Researcher: What is the target, and what are we starting from?

Modeller: The target is ferrous iron transport protein A (FeoA), a small bacterial protein associated with ferrous iron uptake. The sequence used here may be one domain of it.
Target sequence: MTLDKAKRGQLIEILNIPDSSIRAQAIRLGICEGARLICAEKLPAGPIVLQNKMQEVAIGRRLAETIEVKAV
The binder is a nanobody of 118 residues, numbered straight along the chain.
Starting nanobody: QVQLVESGGGLVQAGGSLRLSCAASGSISSISEAGWYRQAPGKERELVAAIETIGDPTYYADSVKGRFTISRDNAKNTVYLQMNSLKPEDTAVYYCAAIDEGLWRRYWGQGTQVTVSS

Here is the predicted structure of the unmutated complex.
């Protein structure tokens, strides 16, 4: 599924970030393929908020539609 | 850093209207989306409306559809929430938030109180 389909409270695993420049930026935030994060907030048709240890990562809807994840 | 300043809150009778403003300043070039949230006493904060910096509004909560309108003025870096037909249930602190797409970060304003009396 794509990240925009994650539900609040769900643990997800990143499967694929297709754009190489976005992937490089995500790695700087500790987000890479195989990373597991909790969906702290899901907004219908809006941004996805992920909990990465002690920090919040906010991803806009259009980018979230391109990131492949699975429920863990 | 991004600073968000809300204004326009206050006390209004049921059926009345208010217009909230959220002015953005600082390093705003990568802000891609803004929204209004609210938090009533004893409840979780909820998204009320959202709008992209370029494009149309992307979200309204079911409880406000037809009554609230989010809009923007990019020349002033300001987002508005027009609230019509207000109900006592709309009483909450209203927060502006913005998403920085370059930093993958959400910024918050300080909040503005809206109180709707019966």
């Amino acid at each position: 599924m794509t990240l925009d389909k994650a539900k609040r409270g769900q643990l997800i695993e990143i499967l694929n970030i297709p754009d190489s420049s976005i992937r490089a930026q995500a790695i700087r935030l500790g987000i890479c393929e195989g990373a597991r994060l909790i969906c702290a907030e899901k907004l219908p048709a809006g941004p996805i908020v992920l909990q990465n240890k002690m920090q919040e990562v906010a991803i806009g809807r259009r980018l979230a539609e391109t990131i492949e994840v699975k429920a863990v | 850093q991004v600073q968000l300043v809300e204004s326009g809150g206050g006390l209004v009778q049921a059926g009345g209207s208010l217009r909230l403003s959220c002015a953005a300043s600082g390093s705003i070039s990568s802000i891609s989306e803004a929204g209004w949230y609210r938090q009533a006493p004893g409840k979780e904060r909820e998204l009320v409306a959202a709008i992209e910096t370029i494009g149309d509004p992307t979200y309204y909560a079911d409880s406000v559809k037809g009554r609230f309108t989010i809009s923007r003025d990019n020349a002033k870096n300001t987002v508005y929430l027009q609230m019509n037909s207000l109900k006592p249930e709309d009483t909450a602190v209203y927060y502006c938030a913005a998403i920085d797409e370059g930093l993958w970060r959400r910024y918050w304003g300080q909040g503005t109180q809206v109180t709707v009396s019966s």

Researcher: What does the site look like?

Modeller: It is mostly greasy. Target helices supply I22, A26, L29 and L63, strands supply L43, P47, V57 and I59, and a loop adds P44 and A45. Charge sits around this surface, with acids E41 and E56 and bases R8, R61 and R62. In the starting model, the binder's CDR3 does much of the work: W104 packs into the greasy residues, I99 rests on P47, and R106 forms salt bridges with E41 and E56. All of this, poses and verdicts alike, comes from structure prediction; nobody has measured binding here.

Researcher: Take binder W104 in CDR3 first. It packs on the target's I22, A26, L29, I31, V57, I59 and L63, and its backbone hydrogen-bonds with that of A58. Would W104→Y strengthen how the binder grips the target?

Modeller: No, the predicted grip is weaker, so the starting design remains the running best. The model gives no reliable placement for Y104, so its contacts can't be read. A likely reason is that tyrosine is smaller and more polar than tryptophan, and so fills a greasy site less well.

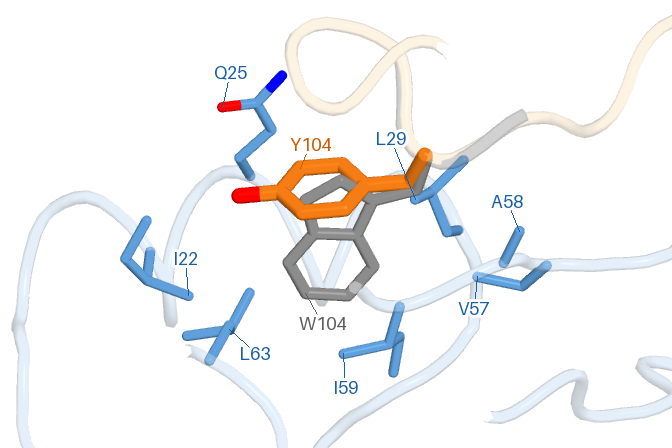
W104→Y, with the old side chain in gray, the new one in orange and target residues including I22, L29, V57, I59 and L63 in blue. In every panel, a dashed line is a polar contact in that particular model; the description keeps to bonds found in a majority of the models.

Researcher: Now binder Y59 in CDR2, which packs on the target's P44. True or false: relative to the running best, Y59→W would favor binding.

Modeller: False; predicted binding is about unchanged, and the running best stays. W59 reaches A45 as well as P44, and binder I54 picks up packing on the target's R62. Those extra contacts bring no predicted gain, and the model doesn't show why.

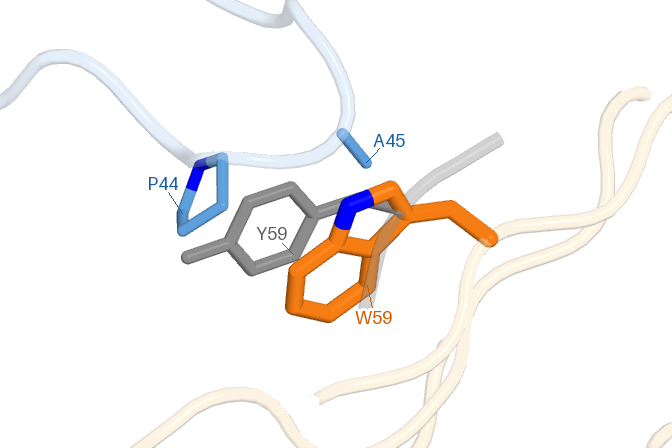
Y59→W beside target residues P44 and A45.

Researcher: Same position, same starting contact with P44: does Y59→F tend to improve or spoil binding?

Modeller: It seems to do neither, by prediction, and the running best is kept. F59 has no dependable pose, so its contacts stay unknown. Phenylalanine is tyrosine without the hydroxyl, so that group probably matters little here.

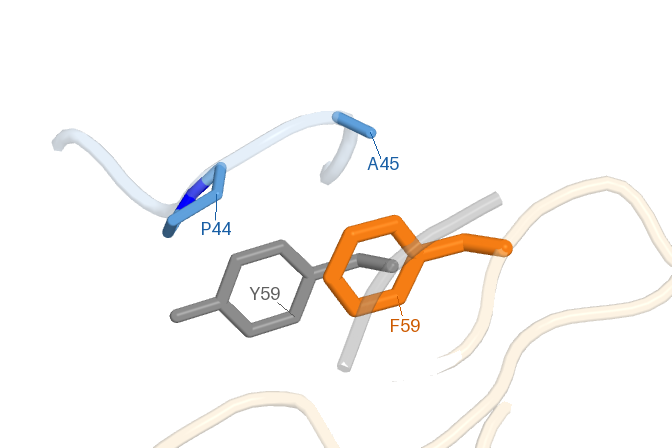
Y59→F beside target residues P44 and A45.

Researcher: And Y59→R, which trades the ring on P44 for a long, charged chain? Is it tolerated without loss of affinity?

Modeller: Yes, and predicted affinity even improves, so R59 is carried forward in the new running best. Its side chain hydrogen-bonds to the backbone of the target's A45, and binder L47 now packs on A45 too. In exchange, binder E52 loses its salt bridge with the target's R61. The likely benefit is that arginine is long and polar enough to reach a backbone partner.

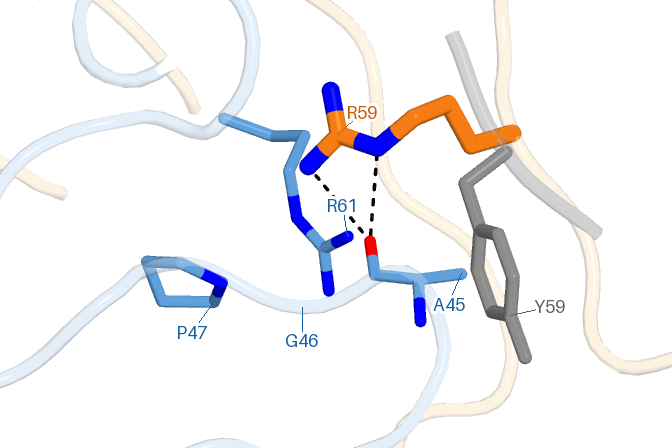
Y59→R, with the old binder laid onto the new pose, near target residues A45, G46, P47 and R61.

Researcher: With R59 in place and bonded to the A45 backbone, would R59→S strengthen the grip?

Modeller: No, it is predicted to weaken it, and R59 stays. The model can't place S59 with confidence. Serine is polar but much shorter, so it probably can't replace arginine's reach.

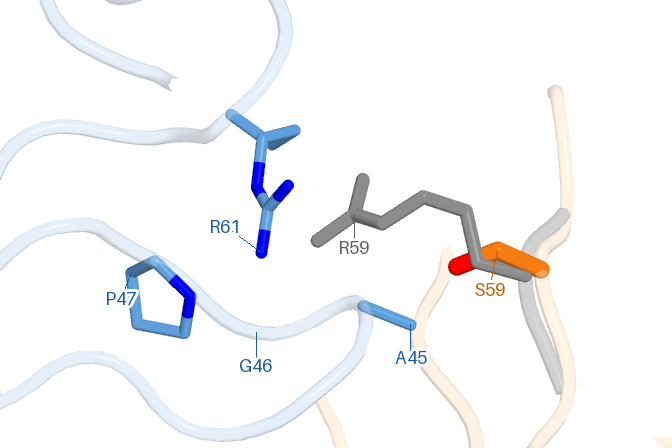
R59→S, with the variant laid onto the earlier design's pose, near target residues A45, G46, P47 and R61.

Researcher: Turn to CDR1. Binder E33 only grazes the target's P47 and G60. True or false: relative to the running best, E33→Y would favor binding.

Modeller: True, as far as the prediction goes, and Y33 joins R59 in the new running best. Y33 packs on the target's L43, G46 and P47, and its side chain hydrogen-bonds to the backbone of P44. The whole pose shifts as well. Binder Y37 leaves L43 to pack on and hydrogen-bond to E41, L47 moves from A45 to P44, and E52 gives up its packing on R62. The likely reason is that an aromatic ring with a hydroxyl suits a greasy surface with a backbone partner nearby, where a charged glutamate found little to hold.

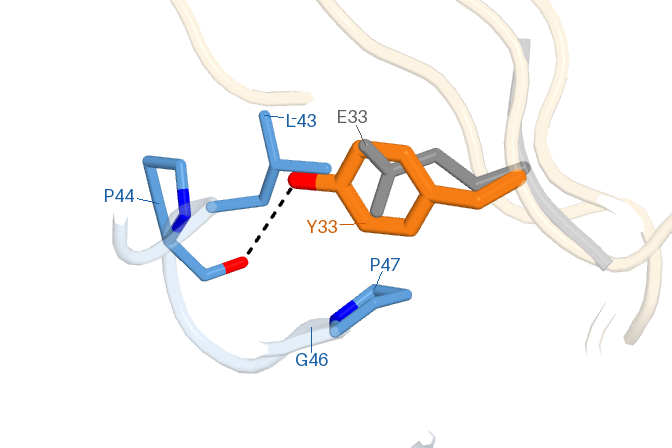
E33→Y, with the old binder laid onto the new pose, near target residues L43, P44, G46 and P47.

Researcher: Back to CDR3. Binder L103 has only slight contact with the target's Q25 and L29. Does L103→Y tend to improve or spoil binding?

Modeller: It tends to spoil it, and badly, in the prediction; L103 stays. Y103 gets no trustworthy pose. Tyrosine is bulkier than leucine, so crowding is a plausible cause, though the contacts can't confirm it.

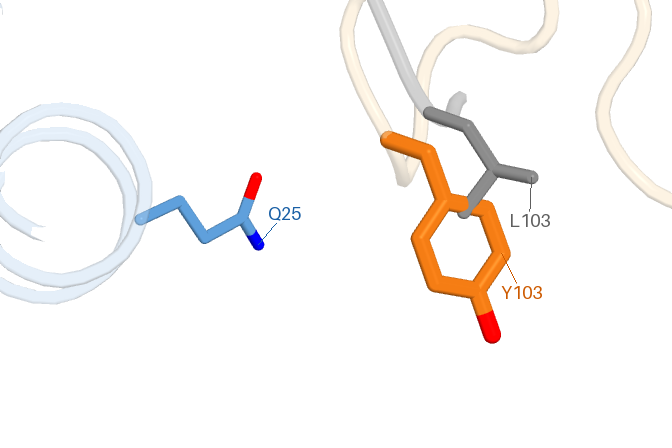
L103→Y near target residue Q25.

Researcher: Next, Y33→I. It would replace the ring that packs on L43, G46 and P47 and bonds to the P44 backbone. Is it tolerated without loss of affinity?

Modeller: No, a large loss is predicted, and Y33 is kept. The model finds no firm position for I33. Isoleucine is greasy, but it has neither the aromatic ring nor a group that can hydrogen-bond, so greasiness alone is probably not enough here.

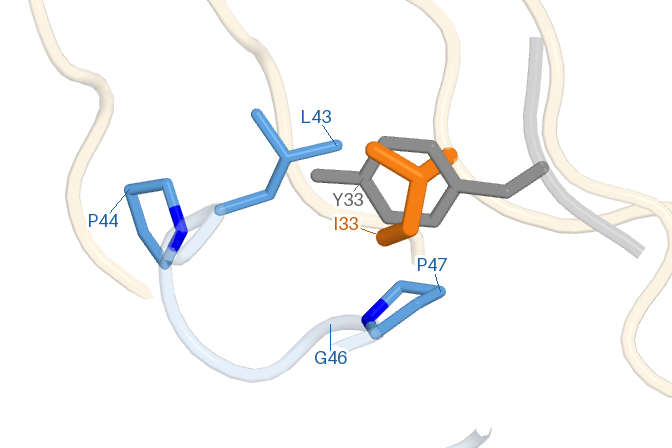
Y33→I near target residues L43, P44, G46 and P47.

Researcher: Would L103→N strengthen the grip, given that L103 touches Q25 and L29 so lightly?

Modeller: No, the predicted grip is weaker, and leucine stays. N103 has the same faint contact with Q25 and L29, so the contacts don't explain the drop. Asparagine is close to leucine in size but polar, so the loss of greasy character may be what costs.

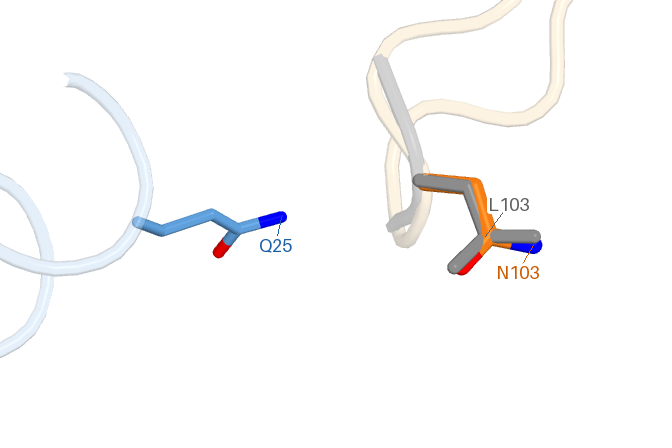
L103→N near target residue Q25.

Researcher: Binder W104 again. In the running best it packs on the target's I22, Q25, A26, L29, I59 and L63, and keeps its backbone pairing with A58. True or false: W104→F would favor binding.

Modeller: False; it is predicted to disfavor binding strongly, so W104 remains. F104 has no pose worth reading. Phenylalanine is greasy and aromatic but smaller than tryptophan. As tyrosine also did worse here, size is the likeliest common thread.

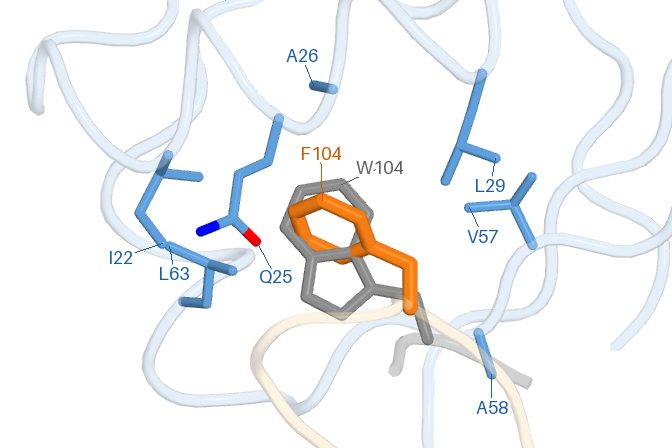
W104→F near target residues I22, Q25, A26, L29, V57, A58 and L63.

Researcher: Does Y33→D tend to improve or spoil binding, with the same tyrosine contacts at stake?

Modeller: It tends to spoil it, by a wide margin in the prediction, and Y33 holds its place. The model leaves D33 without a clear position. Aspartate is small and charged, a poor substitute for a ring resting on leucine and proline.

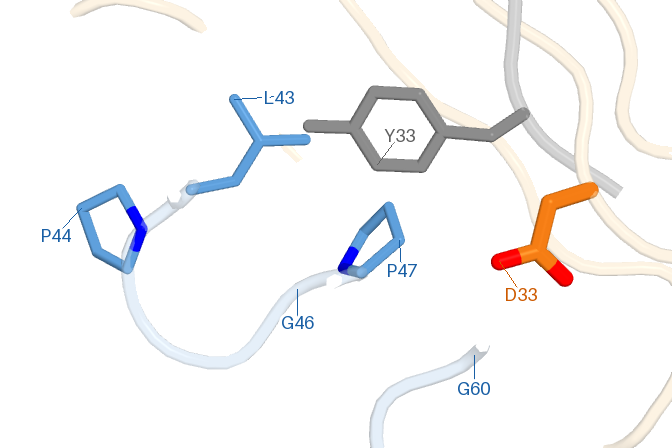
Y33→D near target residues L43, P44, G46, P47 and G60.

Researcher: Binder I99 in CDR3 packs on the target's L43, P47 and A58. Is I99→K tolerated without loss of affinity?

Modeller: No, much of the predicted affinity is lost, and I99 stays. No confident placement emerges for K99. Lysine brings a positive charge to a spot lined by greasy residues, which is probably unfavorable.

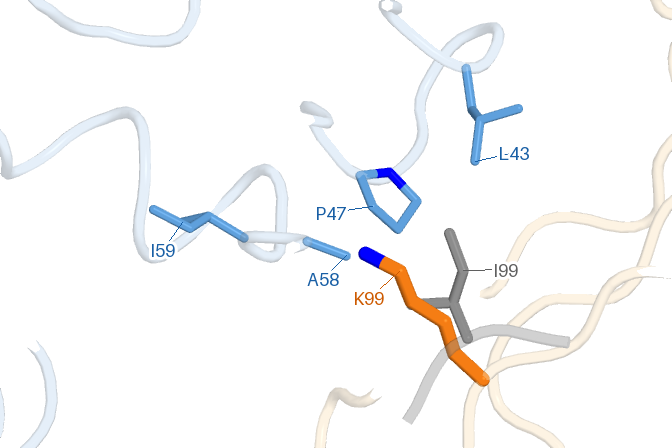
I99→K, with the variant laid onto the earlier design's pose, near target residues L43, P47, A58 and I59.

Researcher: Binder E101, also in CDR3, packs on the target's P47 and G60. Would E101→D strengthen the grip?

Modeller: No, it is predicted to weaken it severely, so E101 is retained. D101 can't be placed reliably. The charge is the same and only the side chain is shorter, so length probably matters.

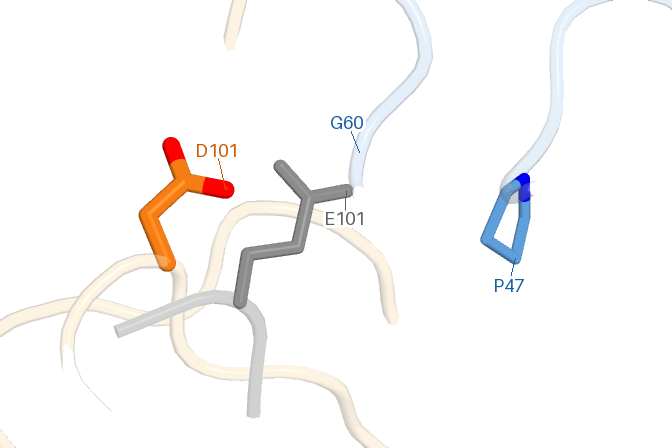
E101→D near target residues P47 and G60.

Researcher: True or false: Y33→H, which keeps a ring at that position, would favor binding relative to the running best.

Modeller: False; a large loss is predicted, and tyrosine stays. This variant does have a readable pose. H33 still packs on L43 and P47, but the contact with G46 and the hydrogen bond to the P44 backbone are gone, and binder E101 no longer packs on G60. Histidine's ring is smaller and more polar, so it probably covers the surface less well.

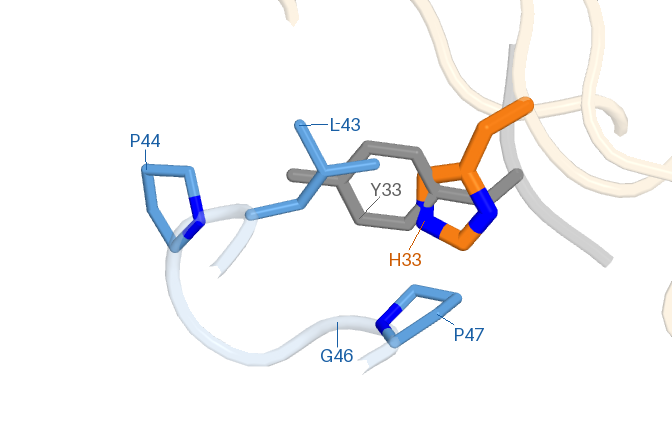
Y33→H near target residues L43, P44, G46 and P47.

Researcher: Position 59 again. In the shifted pose, binder R59 packs on the target's P44. Does R59→Y, which restores the starting residue, tend to improve or spoil binding?

Modeller: It tends to improve it, by prediction, and Y59 enters the new running best alongside Y33. Y59 packs on P44 as R59 did. The new contacts come from its neighbor, binder T58, whose side chain hydrogen-bonds to the P44 backbone and which also packs on A45. Arginine was favored over tyrosine when position 33 was glutamate, so the preference at 59 appears to depend on the surrounding design and pose.

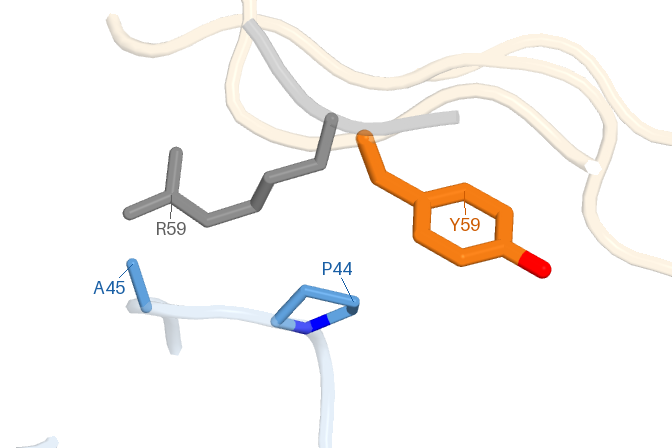
R59→Y near target residues P44 and A45.

Researcher: And L103→I, with L103 still just brushing Q25 and L29? Is it tolerated without loss of affinity?

Modeller: Yes, it is tolerated, with predicted affinity about unchanged, so the running best stands. I103 keeps the same light contacts. Isoleucine matches leucine in size and greasiness, which probably explains the tie.

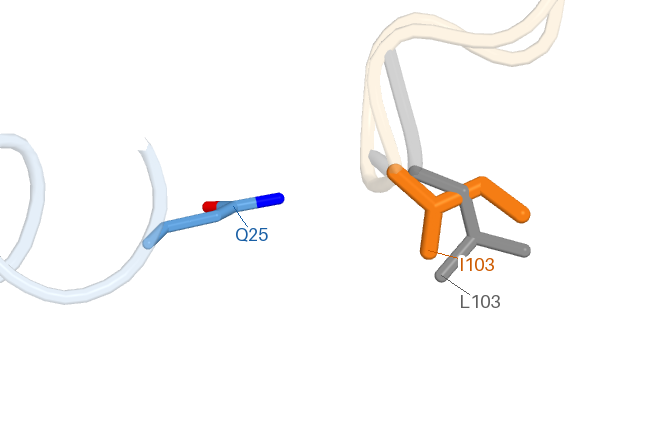
L103→I near target residue Q25.

Researcher: Which design comes out on top, and how far is it from the start?

Modeller: The one with Y33 and Y59. Since Y59 was there originally, it differs from the start by a single swap, E33→Y, yet it is predicted to bind far better. Confidence in its modelled interface is only moderate.
Best design: QVQLVESGGGLVQAGGSLRLSCAASGSISSISYAGWYRQAPGKERELVAAIETIGDPTYYADSVKGRFTISRDNAKNTVYLQMNSLKPEDTAVYYCAAIDEGLWRRYWGQGTQVTVSS

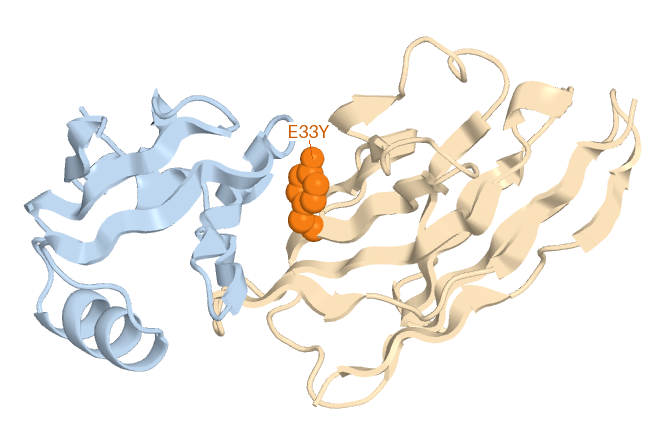
The whole final complex, with the target in pale blue, the binder in pale orange and the changed side chain, Y33, as orange spheres.

Researcher: So what does this target want from a binder?

Modeller: The predictions favor a broad, greasy, aromatic contact with a few well-placed polar groups. At 104, keep tryptophan: both smaller aromatics did worse. At 33, keep tyrosine: glutamate, isoleucine, aspartate and histidine all fared worse, so neither a greasy chain nor a ring alone is enough. Phenylalanine was not tried there, so the hydroxyl's own share is unknown.

At 99, the predictions favor a greasy side chain facing L43, P47 and A58, and warn against a positive charge. At 101, they favor glutamate over the shorter aspartate. Position 103 wants a greasy residue of leucine's size; isoleucine serves equally well, while polar asparagine and bulky tyrosine do not.

Position 59 is more forgiving, but it depends on context. Tyrosine, tryptophan and phenylalanine tied in the starting design, arginine beat tyrosine there, and tyrosine beat arginine once Y33 was present. Serine did worse than arginine in the one setting where it was tried. It pays to retest such a position after the pose moves.

Binder R106, with its salt bridges to E41 and E56, looks worth keeping, but no variant tested it.